# Nanobody substitutions against a ribonuclease 3 DRBM domain

The target is the DRBM domain of ribonuclease 3 from Nitratiruptor sp.

Target sequence: DFKTALQEFTQAHYGITPTYKLLGSSGPDHKKEFEVAVLLHEETISTAKGRSKKAAQQEAAKEALKILKA

Starting nanobody (VHH), numbered sequentially along the chain: EVQLVESGGGLVEAGGSLRLSCVASGLTSSLSVMAWFRQVPGQEREFVSHILIRYGSIYYADSVKGRFTISRDNAKNAMYLQMNELKPDDTAVYYCAARSKKSTSSPTTPEGYFWGQGTQVTVSS

Predicted structure:
């Protein structure tokens, strides 16, 4: 679970919990796509898209881990 | 407002090295990311590398990882890109970029950045 992994990483390294912000949705109703951002200290670390808000959050967390880990 | 000035571009043979510099001025205290992008004519600007200023995290595009090194000198408001093992495919205009904490787009995409004028890097075979 990438959201859980991100939280553990940011707590261990920075002492904070990531937050998630819905940036919007697009596409026809039967193929709706959601875009979500991961934030630390109100700064956007990554964004991702998914077919649900939860899926977008998981993908954004995955990208944030790639960016934050050396 | 932030102003960015790049330098260090030029012509180099394949396998060679160049070091790019970027000096930031103006409202630099609100910056959250400093980055390098590059652009080949007819294509969109491509992410190369960035530094997340608060966290110190450094991230590279896969195509340059292991060959390029980004660094930052906080005292001089300067950022550098050391480019080693250069290939003809690295030929592009390289842009210094920076963005504020208010940006909501991904830091690996061109949206939300202030841009320098660019410096040409040409790698000959």
């Amino acid at each position: 679970d990438f959201k859980t992994a991100l939280q553990e990483f940011t707590q261990a390294h920075y002492g904070i919990t990531p937050t998630y912000k819905l940036l919007g949705s697009s596409g026809p109703d039967h193929k709706k796509e959601f875009e979500v951002a991961v934030l630390l200290h109100e700064e956007t670390i990554s964004t991702a898209k998914g077919r649900s808000k939860k899926a977008a959050q998981q993908e954004a967390a995955k990208e944030a881990l790639k960016i934050l880990k050396a | 407002e932030v102003q960015l000035v790049e330098s260090g571009g030029g012509l180099v043979e394949a396998g060679g090295s160049l070091r790019l510099s970027c000096v930031a001025s103006g409202l630099t205290s609100s910056l959250s990311v400093m980055a390098w992008f590059r652009q080949v004519p007819g294509q969109e600007r491509e992410f190369v590398s960035h530094i997340l200023i608060r966290y110190g995290s450094i991230y590279y595009a896969d195509s340059v990882k292991g060959r390029f090194t980004i660094s930052r000198d906080n005292a001089k408001n300067a950022m550098y890109l050391q480019m080693n093992e250069l290939k003809p495919d690295d030929t592009a205009v390289y842009y210094c970029a920076a963005r504020s904490k208010k940006s909501t787009s991904s830091p690996t995409t061109p949206e939300g950045y202030f841009w320098g004028q660019g410096t040409q890097v040409t790698v000959s075979s």

All structures and binding effects described here are predicted by computation, and none is measured in the laboratory.

## CDR1 and the CDR2 tip

Candidate 1, Ser32Asn + Arg54Ala + Tyr55Gln, scores far below the starting nanobody, which remains the parent sequence. In the parent's CDR2, Arg54 rests against target His41 and forms a salt bridge with Glu43. Tyr55 packs against target Tyr14, Leu40 and Ile45 and hydrogen bonds to His41 and the Leu40 backbone, while Ser32 in CDR1 only grazes Glu43. The variant has no reliable modelled pose. Losing both a charge pair and an aromatic ring is a plausible cause, but the effects cannot be separated.

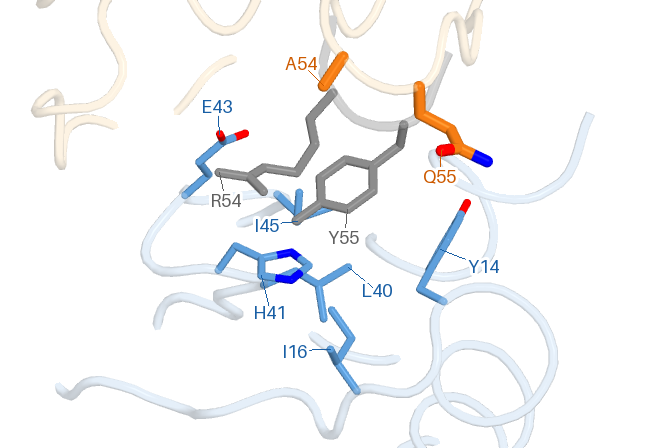
Tyr55Gln and Arg54Ala overlaid on the parent's pose near target Tyr14, Leu40, His41, Glu43 and Ile45, with old side chains in gray, new ones in orange and target residues in blue. Only one of the repeated predictions is pictured each time, with dashes for its possible hydrogen bonds; the text counts only contacts that most of the models share.

Candidate 2, Thr28Ile, is predicted to boost binding and becomes the parent sequence. Neither threonine nor isoleucine makes a persistent contact with the target from this CDR1 position. Elsewhere, binder Arg99 loses its hydrogen bond to the backbone of target Thr44. The contacts do not explain the gain.

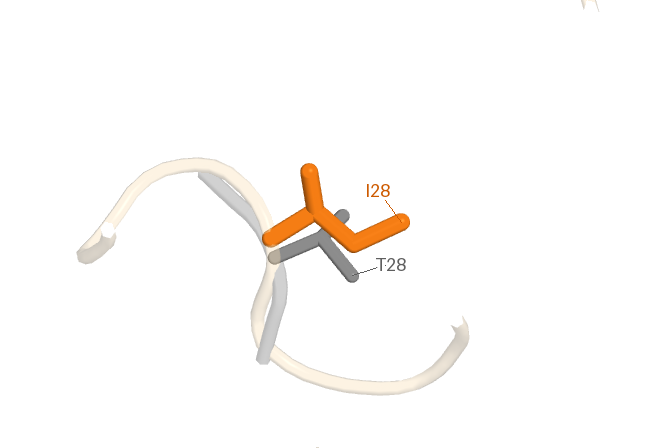
Thr28Ile, with no target residue near enough to be drawn.

## CDR2 and CDR3 along the target strands

Candidate 3, Arg54Lys + Ser106Phe + Pro107Gly, ranks much lower than the parent and is set aside. In the parent's CDR3, Ser106 lies against target Thr47 and Pro107 against Ile45, both strand residues. The variant cannot be placed with confidence. Lysine keeps the charge that pairs binder Arg54 with target Glu43, though not the flat guanidinium group. Phenylalanine adds considerable bulk, and glycine replaces a rigid ring with a flexible backbone. Any of these could disturb the fit.

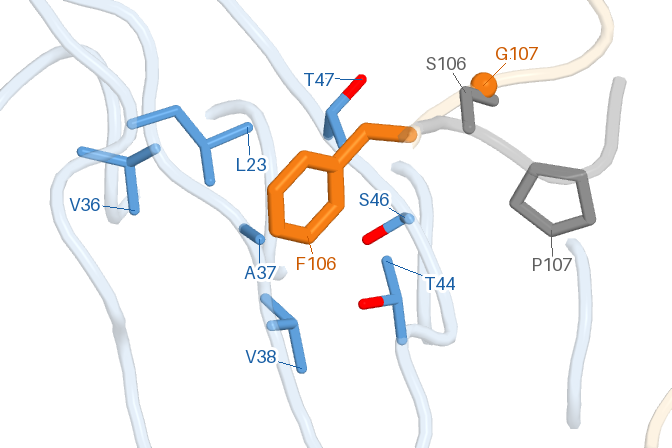
Ser106Phe and Pro107Gly overlaid on the parent's pose near target Leu23, Ala37, Thr44, Ser46 and Thr47.

Candidate 4, Tyr55Phe + Thr104Val, is computed to be strongly unfavorable, and the parent is kept. Each substitution removes a hydroxyl while roughly preserving shape. Binder Tyr55 hydrogen bonds to target His41 and the Leu40 backbone, whereas Thr104 only brushes target Lys21, Leu23, Thr44 and Thr47. No dependable pose emerges, and this pair alone does not show which change matters.

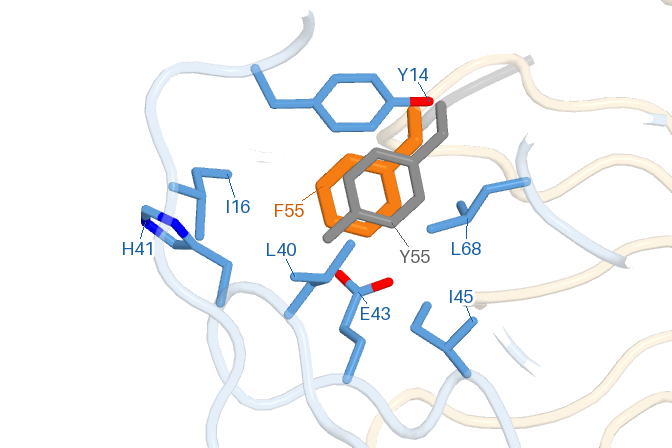
Tyr55Phe among target Tyr14, Leu40, His41 and Ile45.

For candidate 5, Arg54Val + Tyr55Gly + Ser57Leu, predicted binding diminishes sharply, so none of the changes is retained. In the parent, Ser57 sits against Leu68 on a target helix and hydrogen bonds to its backbone. Leucine has no side-chain donor for that bond, valine cannot form a salt bridge with target Glu43, and glycine has no side chain to cover Tyr14, Leu40 and Ile45. The variant's placement is uncertain, perhaps because so much of the CDR2 contact surface changes at once.

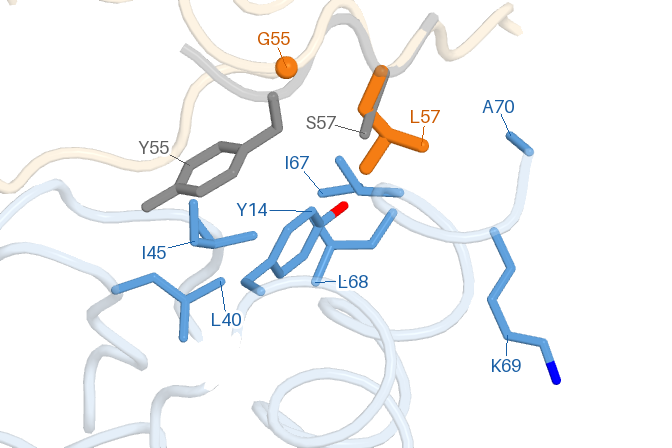
Tyr55Gly and Ser57Leu overlaid on the parent's pose near target Tyr14, Leu40, Ile45, Ile67 and Leu68.

Candidate 6, Tyr55Phe alone, scores far below the parent and is not adopted. Phenylalanine keeps the ring but lacks the hydroxyl, and the model no longer settles on a trustworthy pose. This suggests that, with the neighboring binder residues as they stand, the hydrogen bonds to target His41 and Leu40 help position CDR2. Tyr55Phe is also sufficient to account for the result of candidate 4, which therefore says little about valine at position 104.

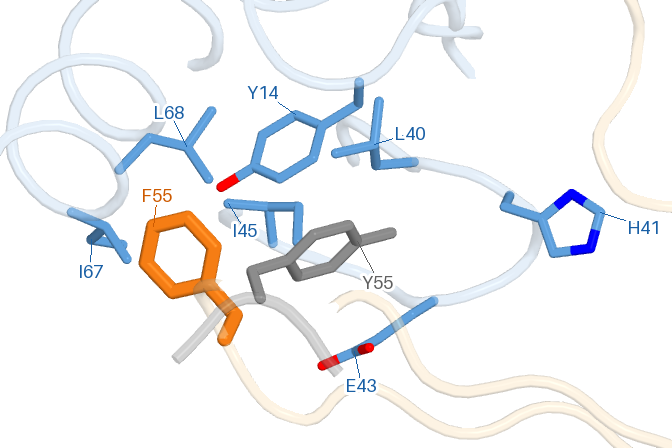
Tyr55Phe with target Tyr14, Leu40, His41, Glu43 and Ile45.

Candidate 7, Tyr55Ser + Ile58Phe + Ser106Gly, also ranks far lower, leaving the parent unchanged. Serine has a hydroxyl, but it is probably too short to reach the partners of binder Tyr55 and offers little surface for packing. Ile58 makes only glancing contact with target Ile67 and Ala70, and Ser106 rests on Thr47. With no reliable pose for the variant, the loss cannot be assigned to one position.

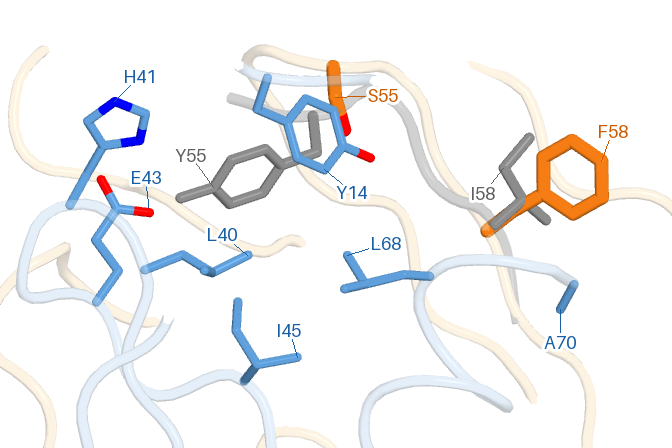
Tyr55Ser and Ile58Phe overlaid on the parent's pose near target Tyr14, Leu40, His41, Ile45 and Ala70.

## Around target Ile45 and Glu43

Candidate 8, Leu52Arg + Lys101Tyr, is predicted to diminish binding greatly and is discarded. In the parent, Leu52 packs between target Ile45 on a strand and Ile67 on a helix, and Lys101 lies against Glu43. The substitutions bring a charge to a nonpolar patch and remove a positive charge beside an acidic residue. Either could be costly, although the variant gives no credible pose in which to check.

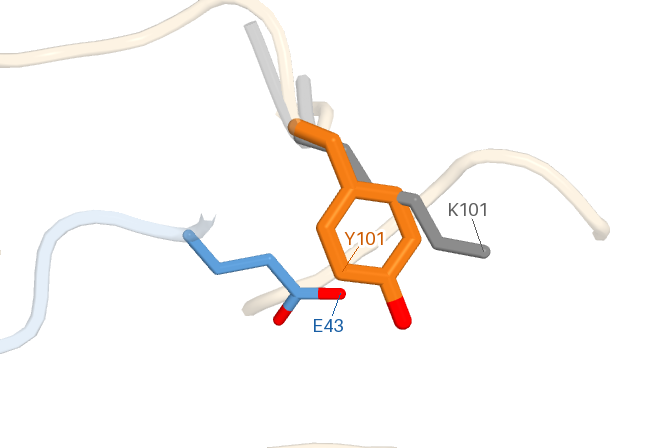
Lys101Tyr overlaid on the parent's pose beside target Glu43.

Candidate 9, Leu52Asp + Ser57Tyr, is computed to be highly unfavorable, and the parent stands. Its position on the target is unresolved. Aspartate would put a carboxylate against target Ile45 and Ile67, and tyrosine would put a large ring where a small serine meets Leu68. Together with candidate 8, this is consistent with the isoleucine patch disfavoring charge of either sign, though neither substitution at binder position 52 is tested alone.

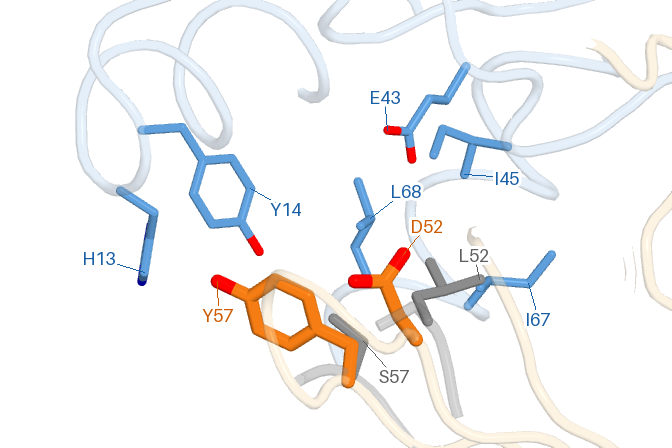
Ser57Tyr and Leu52Asp overlaid on the parent's pose near target Tyr14, Ile45, Ile67 and Leu68.

Candidate 10, Ser32Gly + Lys101Glu + Pro107Lys, scores far lower and does not replace the parent. Binder Ser32 and Lys101 both pack against target Glu43 in the current parent, and Pro107 covers Ile45. No convincing pose is found for the variant. Repulsion between the new glutamate and Glu43 is a reasonable suspect, as is the exchange of a compact, nonpolar proline for a flexible, charged lysine.

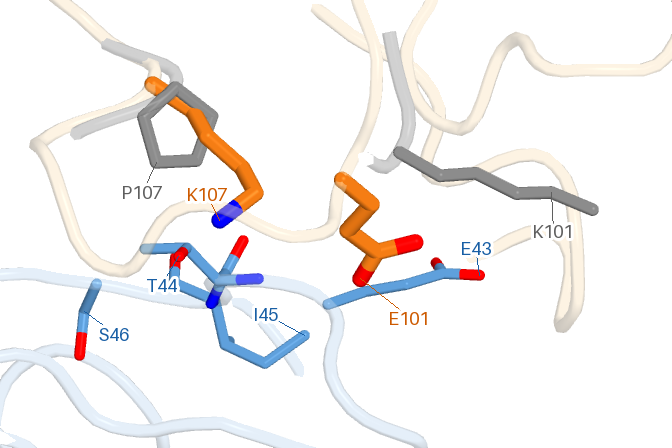
Pro107Lys and Lys101Glu overlaid on the parent's pose near target Glu43, Thr44, Ile45 and Ser46.

## The Lys66 to Leu68 helix and its surroundings

Candidate 11, Ser32Ala + Tyr59Phe, ranks far below the parent and is dropped. Binder Ser32 contacts target Glu43, and Tyr59 lies across Lys66, Ile67 and Ala70. Each substitution removes only a hydroxyl, yet the variant cannot be docked reliably. Neither residue makes an identified hydrogen bond to the target, so the contacts leave the size of the loss unexplained.

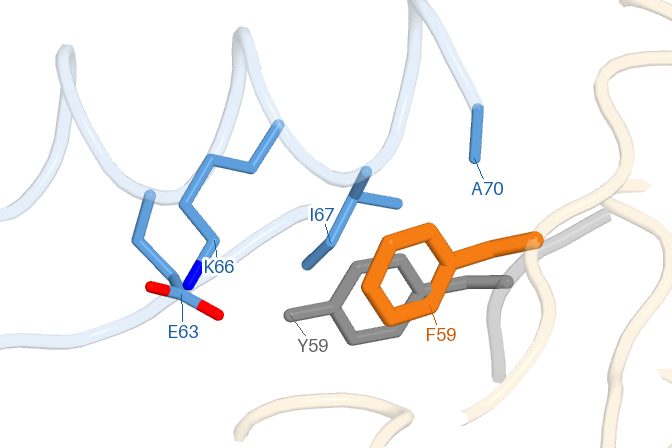
Tyr59Phe beside target Glu63, Lys66, Ile67 and Ala70.

Candidate 12, His50Met + Tyr55Phe + Ser57Val, is predicted to boost binding greatly and becomes the parent sequence. Binder Met50 packs against target Ile67, which histidine scarcely reached. Val57 gives up the serine's hydrogen bond to the Leu68 backbone but packs against both Ile67 and Leu68. Phe55 loses the tyrosine's hydrogen bonds while keeping its contacts with target Tyr14, Leu40 and Ile45. Nearby, binder Arg54 adds packing against Glu43, and Leu52 no longer packs on Ile67.

The same Tyr55Phe substitution is strongly unfavorable in candidate 6, so its effect depends on context. One interpretation is that Met50 and Val57 extend the hydrophobic surface over the target helix enough for CDR2 to seat without those hydrogen bonds. The gain belongs to the combination and does not establish that phenylalanine is preferable to tyrosine.

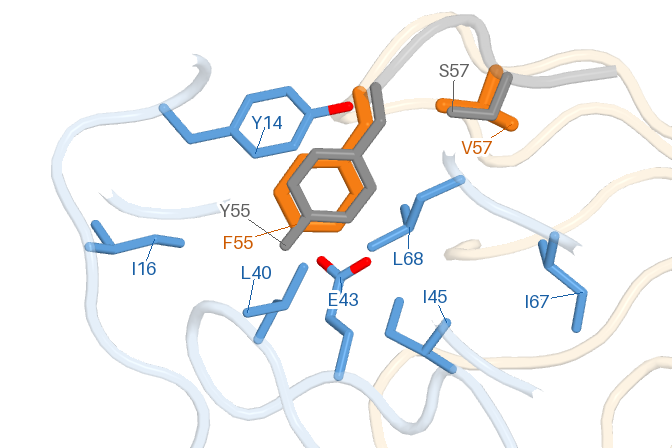
Tyr55Phe and Ser57Val against target Tyr14, Leu40, Ile45, Ile67 and Leu68.

## The strand and helix faces

Candidate 13, Arg99Gln + Thr104Leu, scores above the parent, and both substitutions are carried forward. Binder Arg99 has only marginal contact with target Thr44 at this stage, and glutamine has no lasting target contact. Thr104 skims several strand residues, whereas the longer Leu104 packs against target Lys21 and Leu23. Leucine suits both a neighboring leucine and the aliphatic stem of a lysine. This added packing is the more visible explanation, but a contribution from Gln99 cannot be excluded.

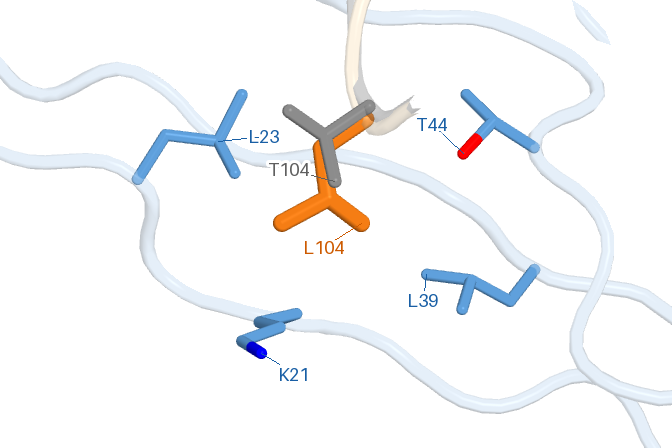
Thr104Leu near target Lys21, Leu23, Leu39 and Thr44.

Candidate 14, Val57Met, is computed to be markedly unfavorable, so valine stays. Binder Val57 packs against both target Ile67 and Leu68, but methionine retains only the Leu68 contact. Hydrophobicity alone thus appears insufficient, and a short, branched side chain probably fits this part of the helix better than a long, flexible one. The lower-ranking candidates with leucine or tyrosine here agree with a size limit, although they carry other changes.

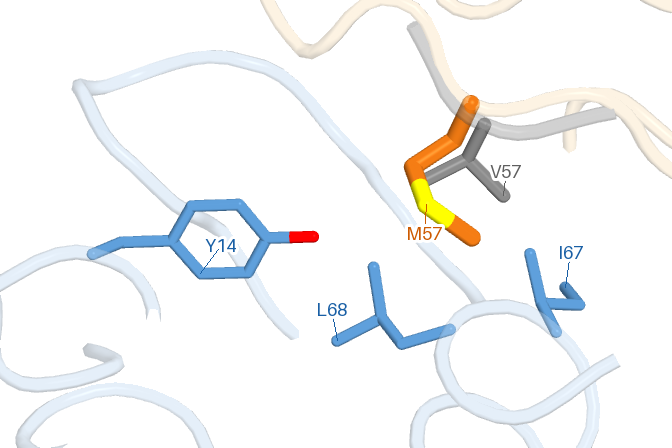
Val57Met beside target Tyr14, Ile67 and Leu68.

Candidate 15, Phe55Leu + Tyr59Arg + Ser103Ala, ranks much lower and is not taken forward. Binder Leu55 keeps target Tyr14 and Leu40 and gains His41, but loses Ile45. Arg59 retains Ile67 and Ala70 but loses Lys66, whose like charge may repel it. Ala103 no longer makes the backbone hydrogen bond to target Thr44. Since alanine has the same backbone groups as serine, this suggests that the loop has shifted.

The changes spread beyond the substituted positions. The backbones of binder Ile53, Arg54 and Leu55 now hydrogen bond to target Glu43, and Leu104 reaches Leu39. However, the Arg54 salt bridge disappears, as does the packing of Met50 on target Ile67 and Ser106 on Thr47. The new contacts apparently do not compensate, and no single substitution can be held responsible.

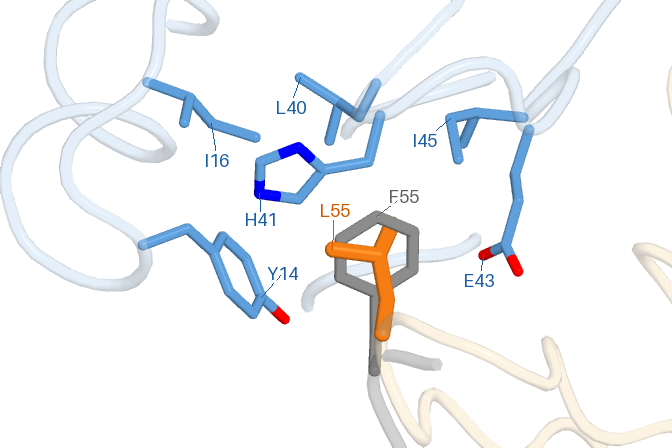
Phe55Leu among target Tyr14, Leu40, His41, Glu43 and Ile45.

Candidate 16, Ser106Gly, scores about level with the parent, which is retained. Binder Ser106 packs against target Thr47, while glycine makes only faint contact. This packing therefore seems to contribute little. The result also suggests that the loss in candidate 7 comes from its other substitutions, although the parent differs there.

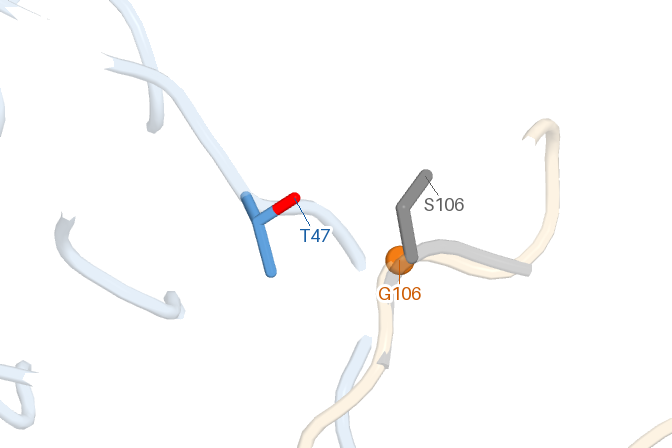
Ser106Gly beside target Thr47.

## What the predictions favor at this target

The best design is candidate 13, which carries Thr28Ile + His50Met + Tyr55Phe + Ser57Val + Arg99Gln + Thr104Leu. It ranks far above the starting nanobody, and its interface is predicted with confidence.

Final sequence: EVQLVESGGGLVEAGGSLRLSCVASGLISSLSVMAWFRQVPGQEREFVSMILIRFGVIYYADSVKGRFTISRDNAKNAMYLQMNELKPDDTAVYYCAAQSKKSLSSPTTPEGYFWGQGTQVTVSS

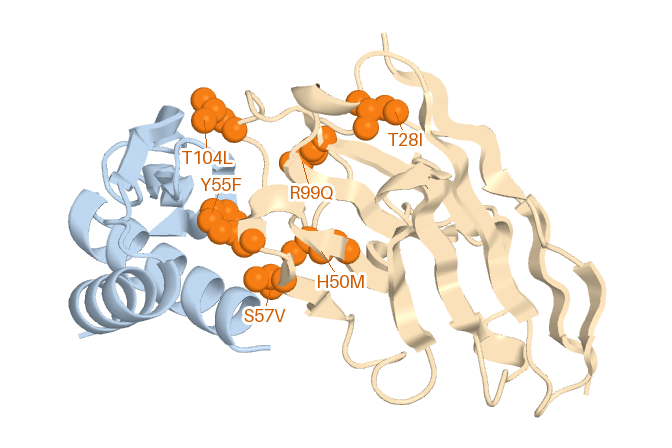
The final complex, with the target in pale blue, the binder in pale orange and side chains that differ from the start as orange spheres.

The predictions favor a closely fitted hydrophobic CDR2 surface spanning the target's helices and strands. Binder position 55 appears to need an aromatic ring against target Tyr14, Leu40 and Ile45, with phenylalanine accommodated only alongside Met50 and Val57 among the variants tried. Target Ile67 and Leu68 are well served by methionine at binder position 50 and a compact valine at 57, with Tyr59 lying across Lys66, Ile67 and Ala70.

Around target Glu43, the favored design keeps the Arg54 salt bridge, with Lys101 and Ser32 alongside. In CDR3, it places Leu104 against target Lys21 and Leu23, Pro107 against Ile45, and the Ser103 backbone in a hydrogen bond with Thr44. Binder position 106 tolerates glycine, and Ile28 is favored for reasons the contacts do not reveal.

The clearest changes to avoid, according to the predictions, are methionine in place of Val57 and removal of the Tyr55 hydroxyl without supporting substitutions. Evidence from combined changes also argues against charge at binder position 52, an acidic residue facing target Glu43, nonaromatic residues at 55, and replacement of Arg54, Tyr59 or Pro107.